The binder, an antibody Fv, covers a largely helical surface of a RidA family protein from Actinomycetes. Alanine-rich stretches of helix make up the middle of this surface, with loops and charged side chains, many of them aspartates, around the edge.

Target sequence: MSAALTPPPAQTFRAVTGTLVMFAGVVGVDDAWRPVKGSFLDEAAAVFARLNSNLADAGLDRDSVVSARCYLTDFADFADFNVAWQAFFGPGAPPRTTIGATLHPPFRFEIEIVAEKPAPAIAPEKGTHP

Starting design: VH: QVQLQQSGAELVKPGASVKLSCKASGYTYTYFTIYWVKQRPGQGLEWIGEILFSSGITNFNEKFKSKATLTVDKSSSTAYMQLSSLTSEDSAVYYCTRGLVLNYWGQGTLVTVSA VL: DIQMTQSPASLSVSVGETVTITCRASENIGQLLAWYQQKQGKSPQLLVYAVSKLADGVPSRFSGSGSGTQYSLKINSLQSEDFGSYYCQHNVKGSITFGGGTKLEIK

The two are predicted to dock like this:
């Protein structure tokens, strides 16, 4: 019998009722668009910090995220990826898919997300009916 | 190497405010978070809050939301924490720290609130 | 809010002994459990993150373990430089809680 795998620290599904906001994929770069140096955790921290900034620019926050695709070049980094993921999203993290991929060197991690902007409230009907 | 240099000790009166600084140097990018931690004499560590350096987005421990104000100055690579309406309970060493697992710490700033 | 209960609060031991410090969370905290060492008059230093991963430069006599709500830091063959205070810590969605600390003193 093979050992049991640890379940992803993420929701199985999330229903949405609002407008979807699509975000470009994010890699770990500095202000001059140079790859950040350091450990996988340093790179992942930069990725999530940039993601947080992109959410804020759209008037959203990490609680607005409803889906994520995560790309790793080496699954030896999977445990550290989960540290960064859980630090950012916490309990109730959105559904995700994590797969192995070749990324543009020297990147080890890329994430793309979809977020939800809440639907506007429906105004009450005014006046009289025929 | 990443280094965090904190401002010097403060002696202040009750009811005043104080502004502490934390300068990041070395191989530093603006896409990082500075965390602030309180330690009263002979006691443990308390997280105060955090600020994303690139955008100024903050997140606070509920206990400190009305006590602390966090800001950044990207041009000087410096984060600031202002503590308001000081009481003796605010006498402590205040640390800034950085990294997803809090692996880079400043040397701490002692704040003493005394009549 | 997640409560972290750390025990013992203090411990008096001799060089060469094996020490275990425990940290209990009020709910399941997953993999985001870290341990810090603080020597008197100094800043905290990371020892262990993600429950069991040693930070760079930390001797192998330190080990972390646990799951769910129960976590431990073990120090095998204690050295004189290991005396000080130890704190567990979790981070959930940027919300950070430290345990109350364990002061490790020479007997």
């Amino acid at each position: 019998m093979s050992a049991a795998l640890t379940p992803p620290p993420a929701q199985t599904f999330r229903a949405v009722t609002g407008t979807l906001v699509m975000f470009a994929g994010v890699v770990g770069v500095d202000d001059a668009w140079r790859p950040v140096k350091g450990s996988f955790l340093d790179e992942a921290a930069a990725v999530f910090a940039r993601l947080n900034s992109n959410l804020a620019d759209a008037g959203l926050d990490r609680d607005s995220v409803v889906s994520a695709r995560c790309y790793l070049t080496d699954f030896a980094d999977f445990a550290d990826f989960n540290v960064a993921w859980q630090a950012f999203f916490g309990p109730g993290a959105p559904p995700r898919t994590t797969i192995g991929a070749t990324l543009h060197p020297p990147f080890r991690f890329e994430i793309e997300i979809v977020a939800e902007k809440p639907a506007p409230a429906i105004a009450p009907e005014k006046g009289t009916h025929p | 190497q990443v280094q965090l240099q904190q401002s010097g000790a403060e002696l202040v009166k009750p009811g005043a405010s104080v502004k502490l600084s934390c300068k990041a140097s070395g191989y530093t990018y603006t896409y990082f978070t500075i965390y602030w931690v309180k330690q009263r004499p002979g006691q443990g560590l308390e997280w105060i809050g955090e600020i994303l350096f690139s955008s100024g987005i903050t997140n606070f421990n509920e206990k400190f939301k009305s006590k602390a104000t966090l800001t950044v100055d990207k041009s000087s690579s410096t984060a600031y924490m202002q503590l308001s309406s000081l009481t003796s309970e605010d006498s402590a060493v205040y640390y800034c720290t950085r990294g997803l697992v809090l692996n880079y710490w400043g040397q701490g700033t002692l704040v003493t609130v005394s009549a | 809010d997640i409560q972290m209960t750390q025990s013992p609060a203090s411990l008096s031991v001799s060089v060469g002994e094996t020490v275990t410090i425990t940290c209990r969370a009020s709910e399941n905290i997953g993999q985001l459990l870290a341990w810090y060492q603080q020597k008197q008059g100094k800043s905290p230093q990371l020892l262990v993150y993600a429950v069991s991963k040693l930070a760079d430069g930390v001797p192998s006599r330190f080990s972390g373990s646990g799951s769910g709500t129960q976590y431990s830091l073990k120090i095998n063959s204690l050295q004189s430089e290991d005396f000080g205070s130890y704190y567990c810590q979790h981070n959930v969605k940027g919300s950070i809680t430290f345990g109350g600390g364990t002061k490790l003193e020479i007997k």

Numbering runs sequentially along each chain, and binder residues are marked heavy or light. Structures and outcomes alike are computed rather than measured, with each binding verdict drawn from a predicted interface. Each variant is built on the best design so far, the incumbent, and compared with it.

## Variant 1: heavy 28 and 55

The first variant is heavy T28S + S55K. Heavy Thr28 in CDR-H1 has no stable contact, and heavy Ser55 in CDR-H2 only grazes target Ser53. The model expects improved binding, and both mutations carry forward.

Heavy Ser28 hydrogen-bonds to target Asp30, while heavy Lys55 lies against target Ser53 and forms a salt bridge with Asp57. Lysine's reach and charge suit this acidic edge, though either mutation could supply the gain.

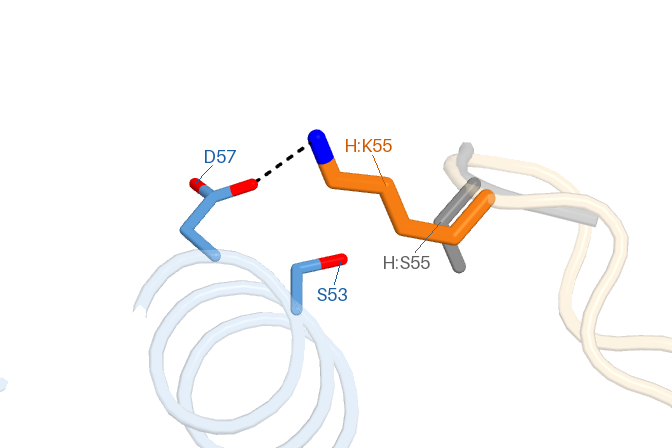
Heavy S55K beside target Ser53 and Asp57, with the old side chain gray, the new one orange and target residues blue, as in all close-ups. The close-ups each come from a single predicted structure, whose polar contacts are dashed; a bond that most other predictions lack is treated as absent in the text.

## Variant 2: heavy 104

Heavy Y104I replaces a CDR-H3 tyrosine that rests on target Asp42 and hydrogen-bonds to it. The mutation is predicted to make the antibody bind worse, and is dropped.

Isoleucine cannot donate that bond and finds no lasting contact. Packing also lapses at target Leu41, Ala44 and Asp80, so the tyrosine may help seat its neighbours.

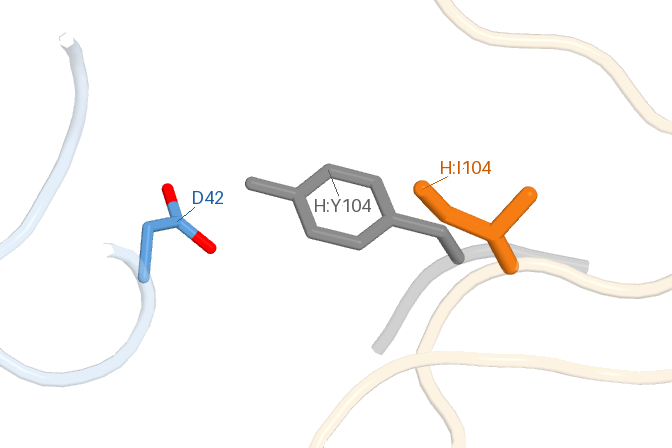
Heavy Y104I near target Asp42.

## Variant 3: heavy 103 and light 53

In heavy N103D + light K53T, the CDR-H3 asparagine brushes target Asp42 and the CDR-L2 lysine forms a salt bridge with target Asp80. The pair appears to compromise predicted binding, so the incumbent stays.

Light Thr53 loses the bridge, and heavy Asp103 puts negative charge beside target Asp42. That aspartate gains a salt bridge from heavy Arg98 but loses its bond to heavy Tyr104. Either mutation could be responsible.

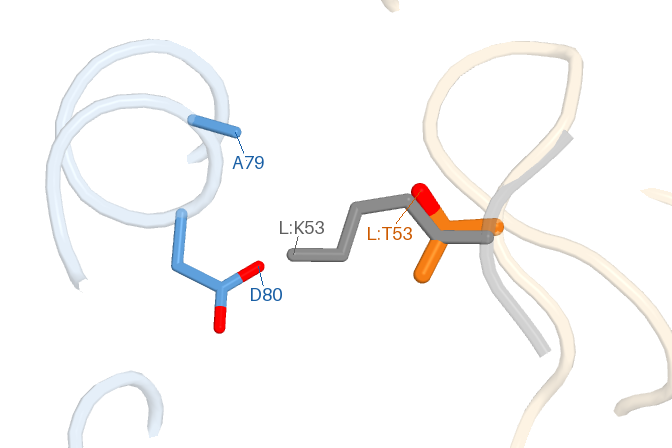
Light K53T near target Ala79 and Asp80.

## Variant 4: heavy 54

Heavy S54Y enlarges a CDR-H2 serine that hydrogen-bonds to target Ser53. Against the incumbent, it lowers predicted affinity and is set aside.

The ring lies against target Ser53 without making the bond. A short hydroxyl side chain probably fits this spacing better.

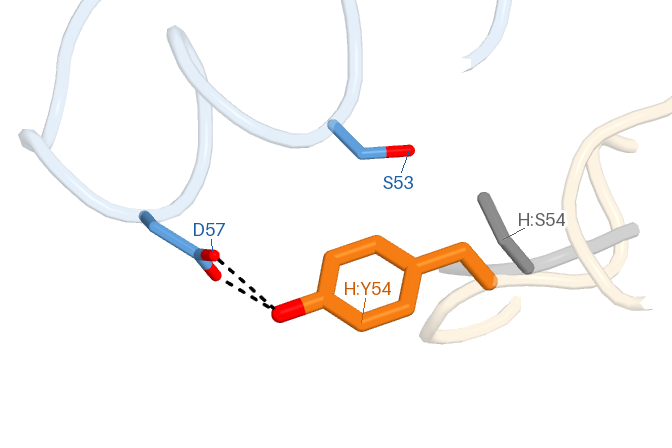
Heavy S54Y beside target Ser53 and Asp57.

## Variant 5: heavy 104 and light 32

Heavy Y104D + light L32E changes the tyrosine bonded to target Asp42 and a CDR-L1 leucine lying across target Val83, Gln86 and Ala87. Computed affinity is lower than the incumbent's, and neither mutation is kept.

Heavy Asp104 makes no stable contact, although heavy Arg98 again pairs with target Asp42. Light Glu32 retains only target Gln86, plausibly because a carboxylate is ill suited to valine and alanine.

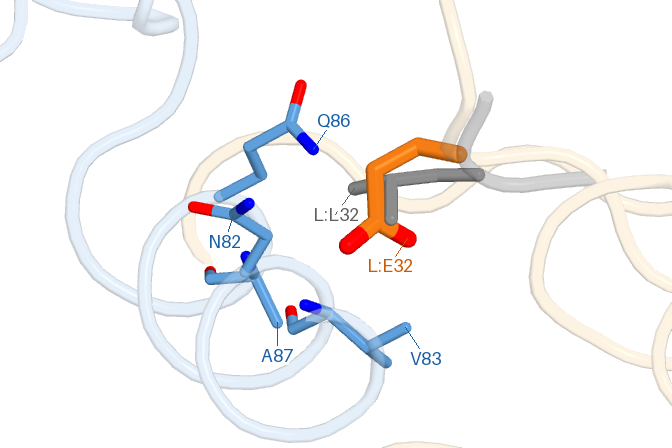
Light L32E with target Asn82, Val83, Gln86 and Ala87.

## Variant 6: heavy 53

Heavy F53V shrinks a CDR-H2 residue that has no steady hold on the target. When it is modelled, the complex is essentially unaffected, and the incumbent stays.

Valine makes no contact either, suggesting that this side chain adds little to the interface.

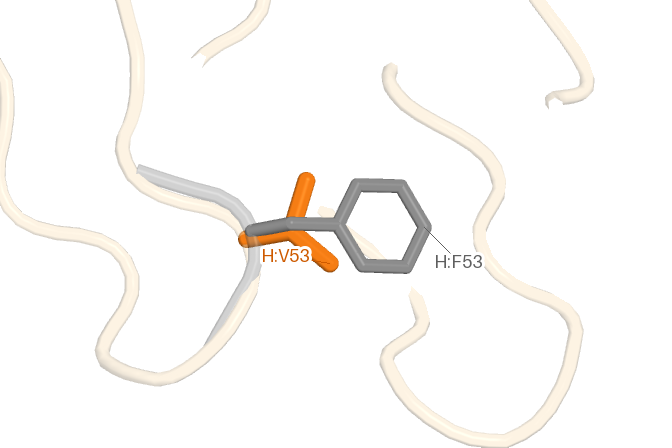
Heavy F53V, with no target residue close enough to draw.

## Variant 7: heavy 100 and light 49

Next is heavy L100F + light Y49I. The CDR-H3 leucine sits on target Ala44, Ala45 and Ala84. The framework tyrosine packs against target Leu41 and Asp80, hydrogen-bonding to the latter. The model expects diminished binding, and the pair is discarded.

Heavy Phe100 additionally reaches target Phe48 and Ala87, but light Ile49 only skims Leu41. Heavy Val101 also loses target Leu41, and light Leu32 loses Val83. The missing tyrosine may be the cost, or the new ring may crowd its neighbours.

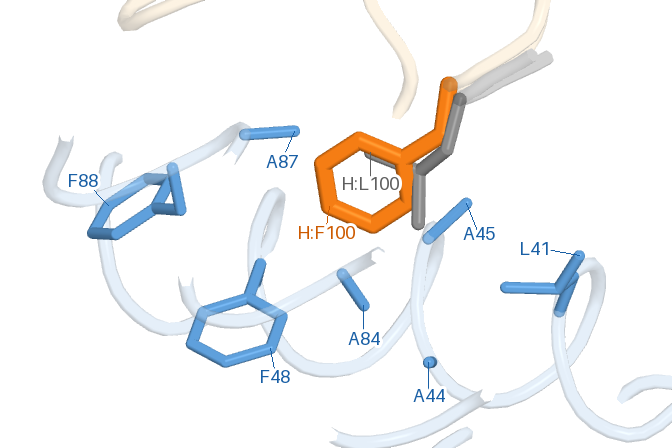
Heavy L100F among target Leu41, Ala44, Ala45, Phe48, Ala84, Ala87 and Phe88.

## Variant 8: heavy 31 and light 92

Heavy Y31R + light V92M alters a CDR-H1 tyrosine spanning target Asp30, Asp31, Ala49 and Arg50, and a CDR-L3 valine on target Pro91. The pair is predicted to bind far worse and is dropped.

Light Met92 keeps the proline contact. Heavy Arg31 retains only target Arg50, so lost packing and charge repulsion there are the likelier cause.

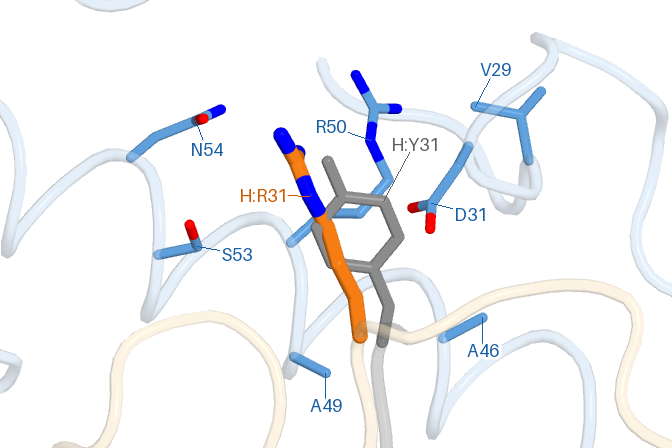
Heavy Y31R amid target residues including Asp31, Ala49 and Arg50.

## Variant 9: heavy 103

Heavy N103L replaces the asparagine at the fringe of target Asp42. It appears to weaken predicted binding and is not retained.

Leucine has no stable contact. Losing so faint a touch does not readily explain the result.

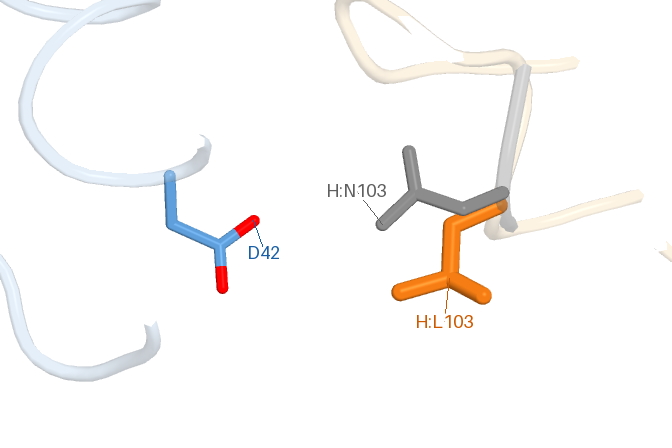
Heavy N103L near target Asp42.

## Variant 10: heavy 55

Heavy K55Y exchanges the lysine that lies on target Ser53 and pairs with Asp57. Relative to the incumbent, modelled affinity falls, so lysine stays.

Tyrosine packs against target Ala56 and Asp57 and hydrogen-bonds to the Ala56 backbone, while heavy Val101 loses target Leu41. The new contacts apparently cannot replace the salt bridge.

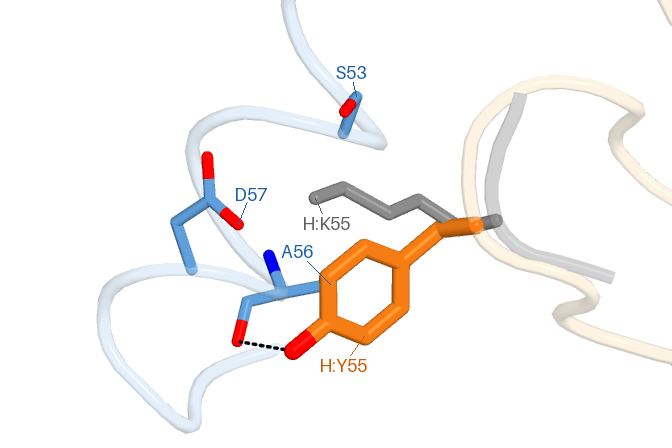
Heavy K55Y beside target Ser53, Ala56 and Asp57.

## Variant 11: heavy 28 and 30

Heavy S28K + T30H changes a serine hydrogen-bonded to target Asp30 and a threonine that touches and hydrogen-bonds to target Asp31. Predicted affinity is about the same, and the incumbent remains.

Heavy His30 preserves the threonine's interactions, while heavy Lys28 merely grazes target Asp31. The serine's bond seems dispensable, unless the two changes offset each other.

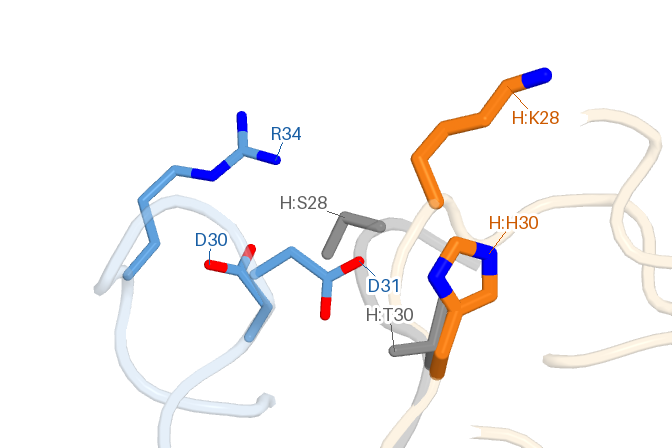
Heavy S28K + T30H near target Asp30, Asp31 and Arg34.

## Variant 12: light 32

Light L32M replaces the leucine on target Val83, Gln86 and Ala87. In the model the complex is stabilized, and this variant becomes the incumbent.

Methionine covers the same residues, and light Val92 gains contact with target Gly90. A flexible, unbranched nonpolar chain may follow the helix surface more closely.

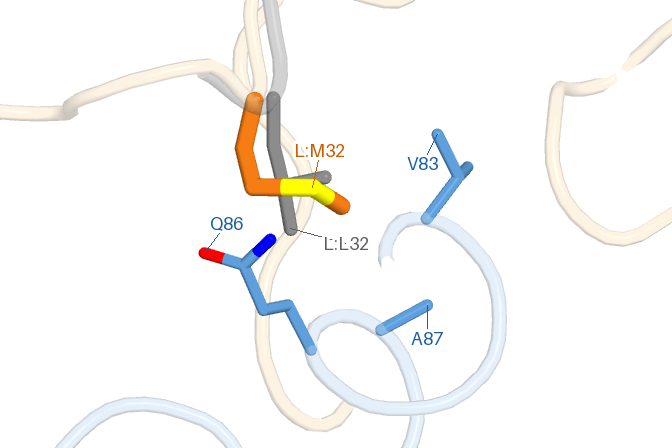
Light L32M against target Val83, Gln86 and Ala87.

## Variant 13: heavy 29 and 31

Heavy Y29N + Y31P replaces two tyrosines that both touch target Asp30 and Asp31. The first also reaches target Val36, the second Ala49 and Arg50. Binding is expected to diminish, and neither mutation is adopted.

Heavy Asn29 just brushes target Asp31, and heavy Pro31 keeps only Arg50. Heavy Phe32 picks up target Ala45, but heavy Thr30 loses its hydrogen bonds to Asp31, perhaps because proline reshapes the loop.

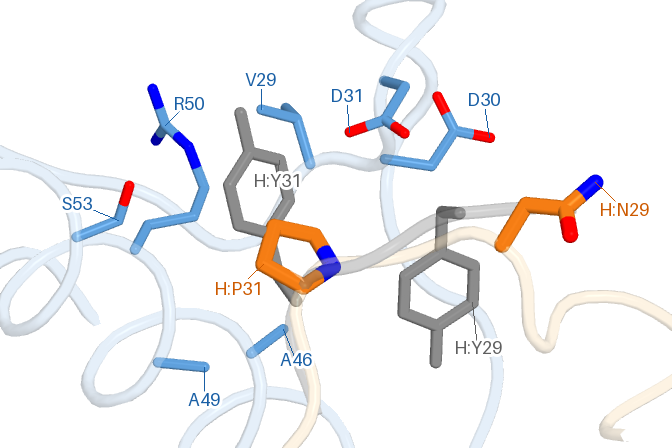
Heavy Y29N + Y31P amid target residues including Asp30, Asp31, Ala49 and Arg50.

## Variant 14: heavy 29 and light 94

In heavy Y29S + light G94Y, the tyrosine lies on target Asp30, Asp31 and Val36, and the CDR-L3 glycine makes glancing contact with target Arg62 and Ala87. The pair is predicted to bind better, and both mutations carry forward.

Heavy Ser29 keeps only target Asp30, while light Tyr94 packs against target Arg62 and hydrogen-bonds to it. Heavy Tyr31 adds target Ser53 and light Lys93 adds Phe88, though light Val92 loses Gly90. The new ring is a plausible source of the gain, but neither mutation is tested alone.

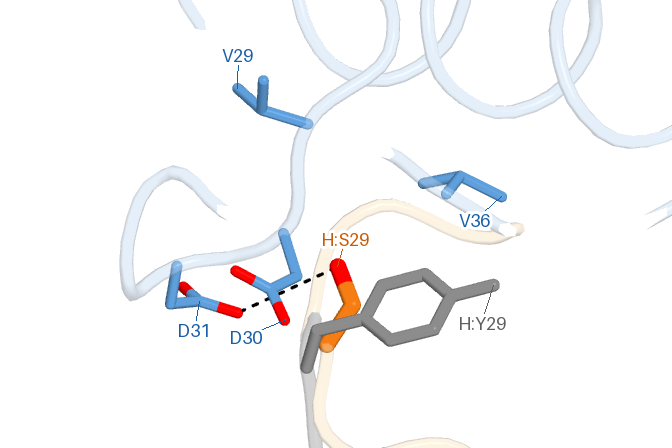
Heavy Y29S near target Val29, Asp30, Asp31 and Val36.

## Variant 15: heavy 31 and light 91

Heavy Y31R + light N91H changes the tyrosine now spanning target Asp30, Asp31, Ala49, Arg50 and Ser53, and a CDR-L3 asparagine grazing target Ala87. Predicted binding suffers, so the incumbent stands.

Light His91 remains marginal. Heavy Arg31 forms a salt bridge with target Asp31 but again sits against Arg50, and repulsion with reduced packing probably outweighs the bridge.

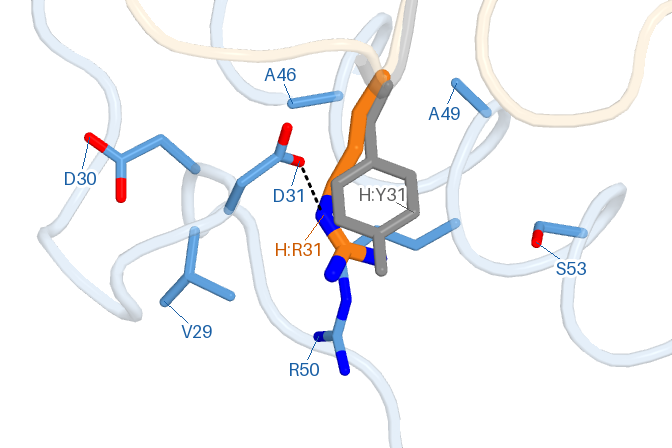
Heavy Y31R amid target residues including Asp30, Asp31 and Arg50.

## What the target wants

The best design is variant 14, carrying heavy T28S + Y29S + S55K and light L32M + G94Y. Its interface is confidently modelled, and it is predicted to bind far better than the start.

Final design: VH: QVQLQQSGAELVKPGASVKLSCKASGYSSTYFTIYWVKQRPGQGLEWIGEILFSKGITNFNEKFKSKATLTVDKSSSTAYMQLSSLTSEDSAVYYCTRGLVLNYWGQGTLVTVSA VL: DIQMTQSPASLSVSVGETVTITCRASENIGQMLAWYQQKQGKSPQLLVYAVSKLADGVPSRFSGSGSGTQYSLKINSLQSEDFGSYYCQHNVKYSITFGGGTKLEIK

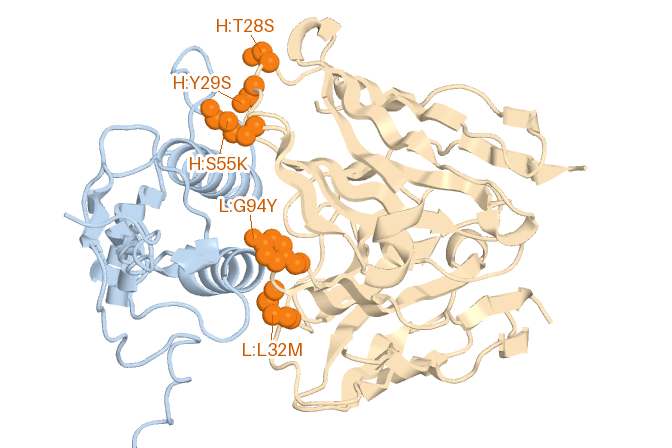
The final complex, with the target pale blue, the binder pale orange and side chains that differ from the start as orange spheres.

The predictions favor nonpolar side chains over the central helices: heavy Leu100 on the alanines, heavy Val101 on target Leu41, and methionine over leucine at light 32. Around the edge they favor lysines facing aspartates, with heavy Lys55 at target Asp57, light Lys53 at Asp80 and the untested light Lys93 at Asp63.

Tyrosines suit the mixed patches, with heavy Tyr104 at target Asp42, light Tyr49 at Asp80, light Tyr94 at Arg62 and heavy Tyr31 across Asp30 to Arg50. The last three are only ever changed in pairs, so their individual roles are inferred. Heavy 54 favors a small hydrogen-bonding residue, heavy 103 asparagine, and heavy 30 a donor for target Asp31. Heavy 28, 29 and 53 look more permissive.

The predictions argue against positive charge beside target Arg50, negative charge near Asp42 or Val83, and giving up the salt bridge at heavy 55 or the hydrogen bond at heavy 54 for a bulky ring.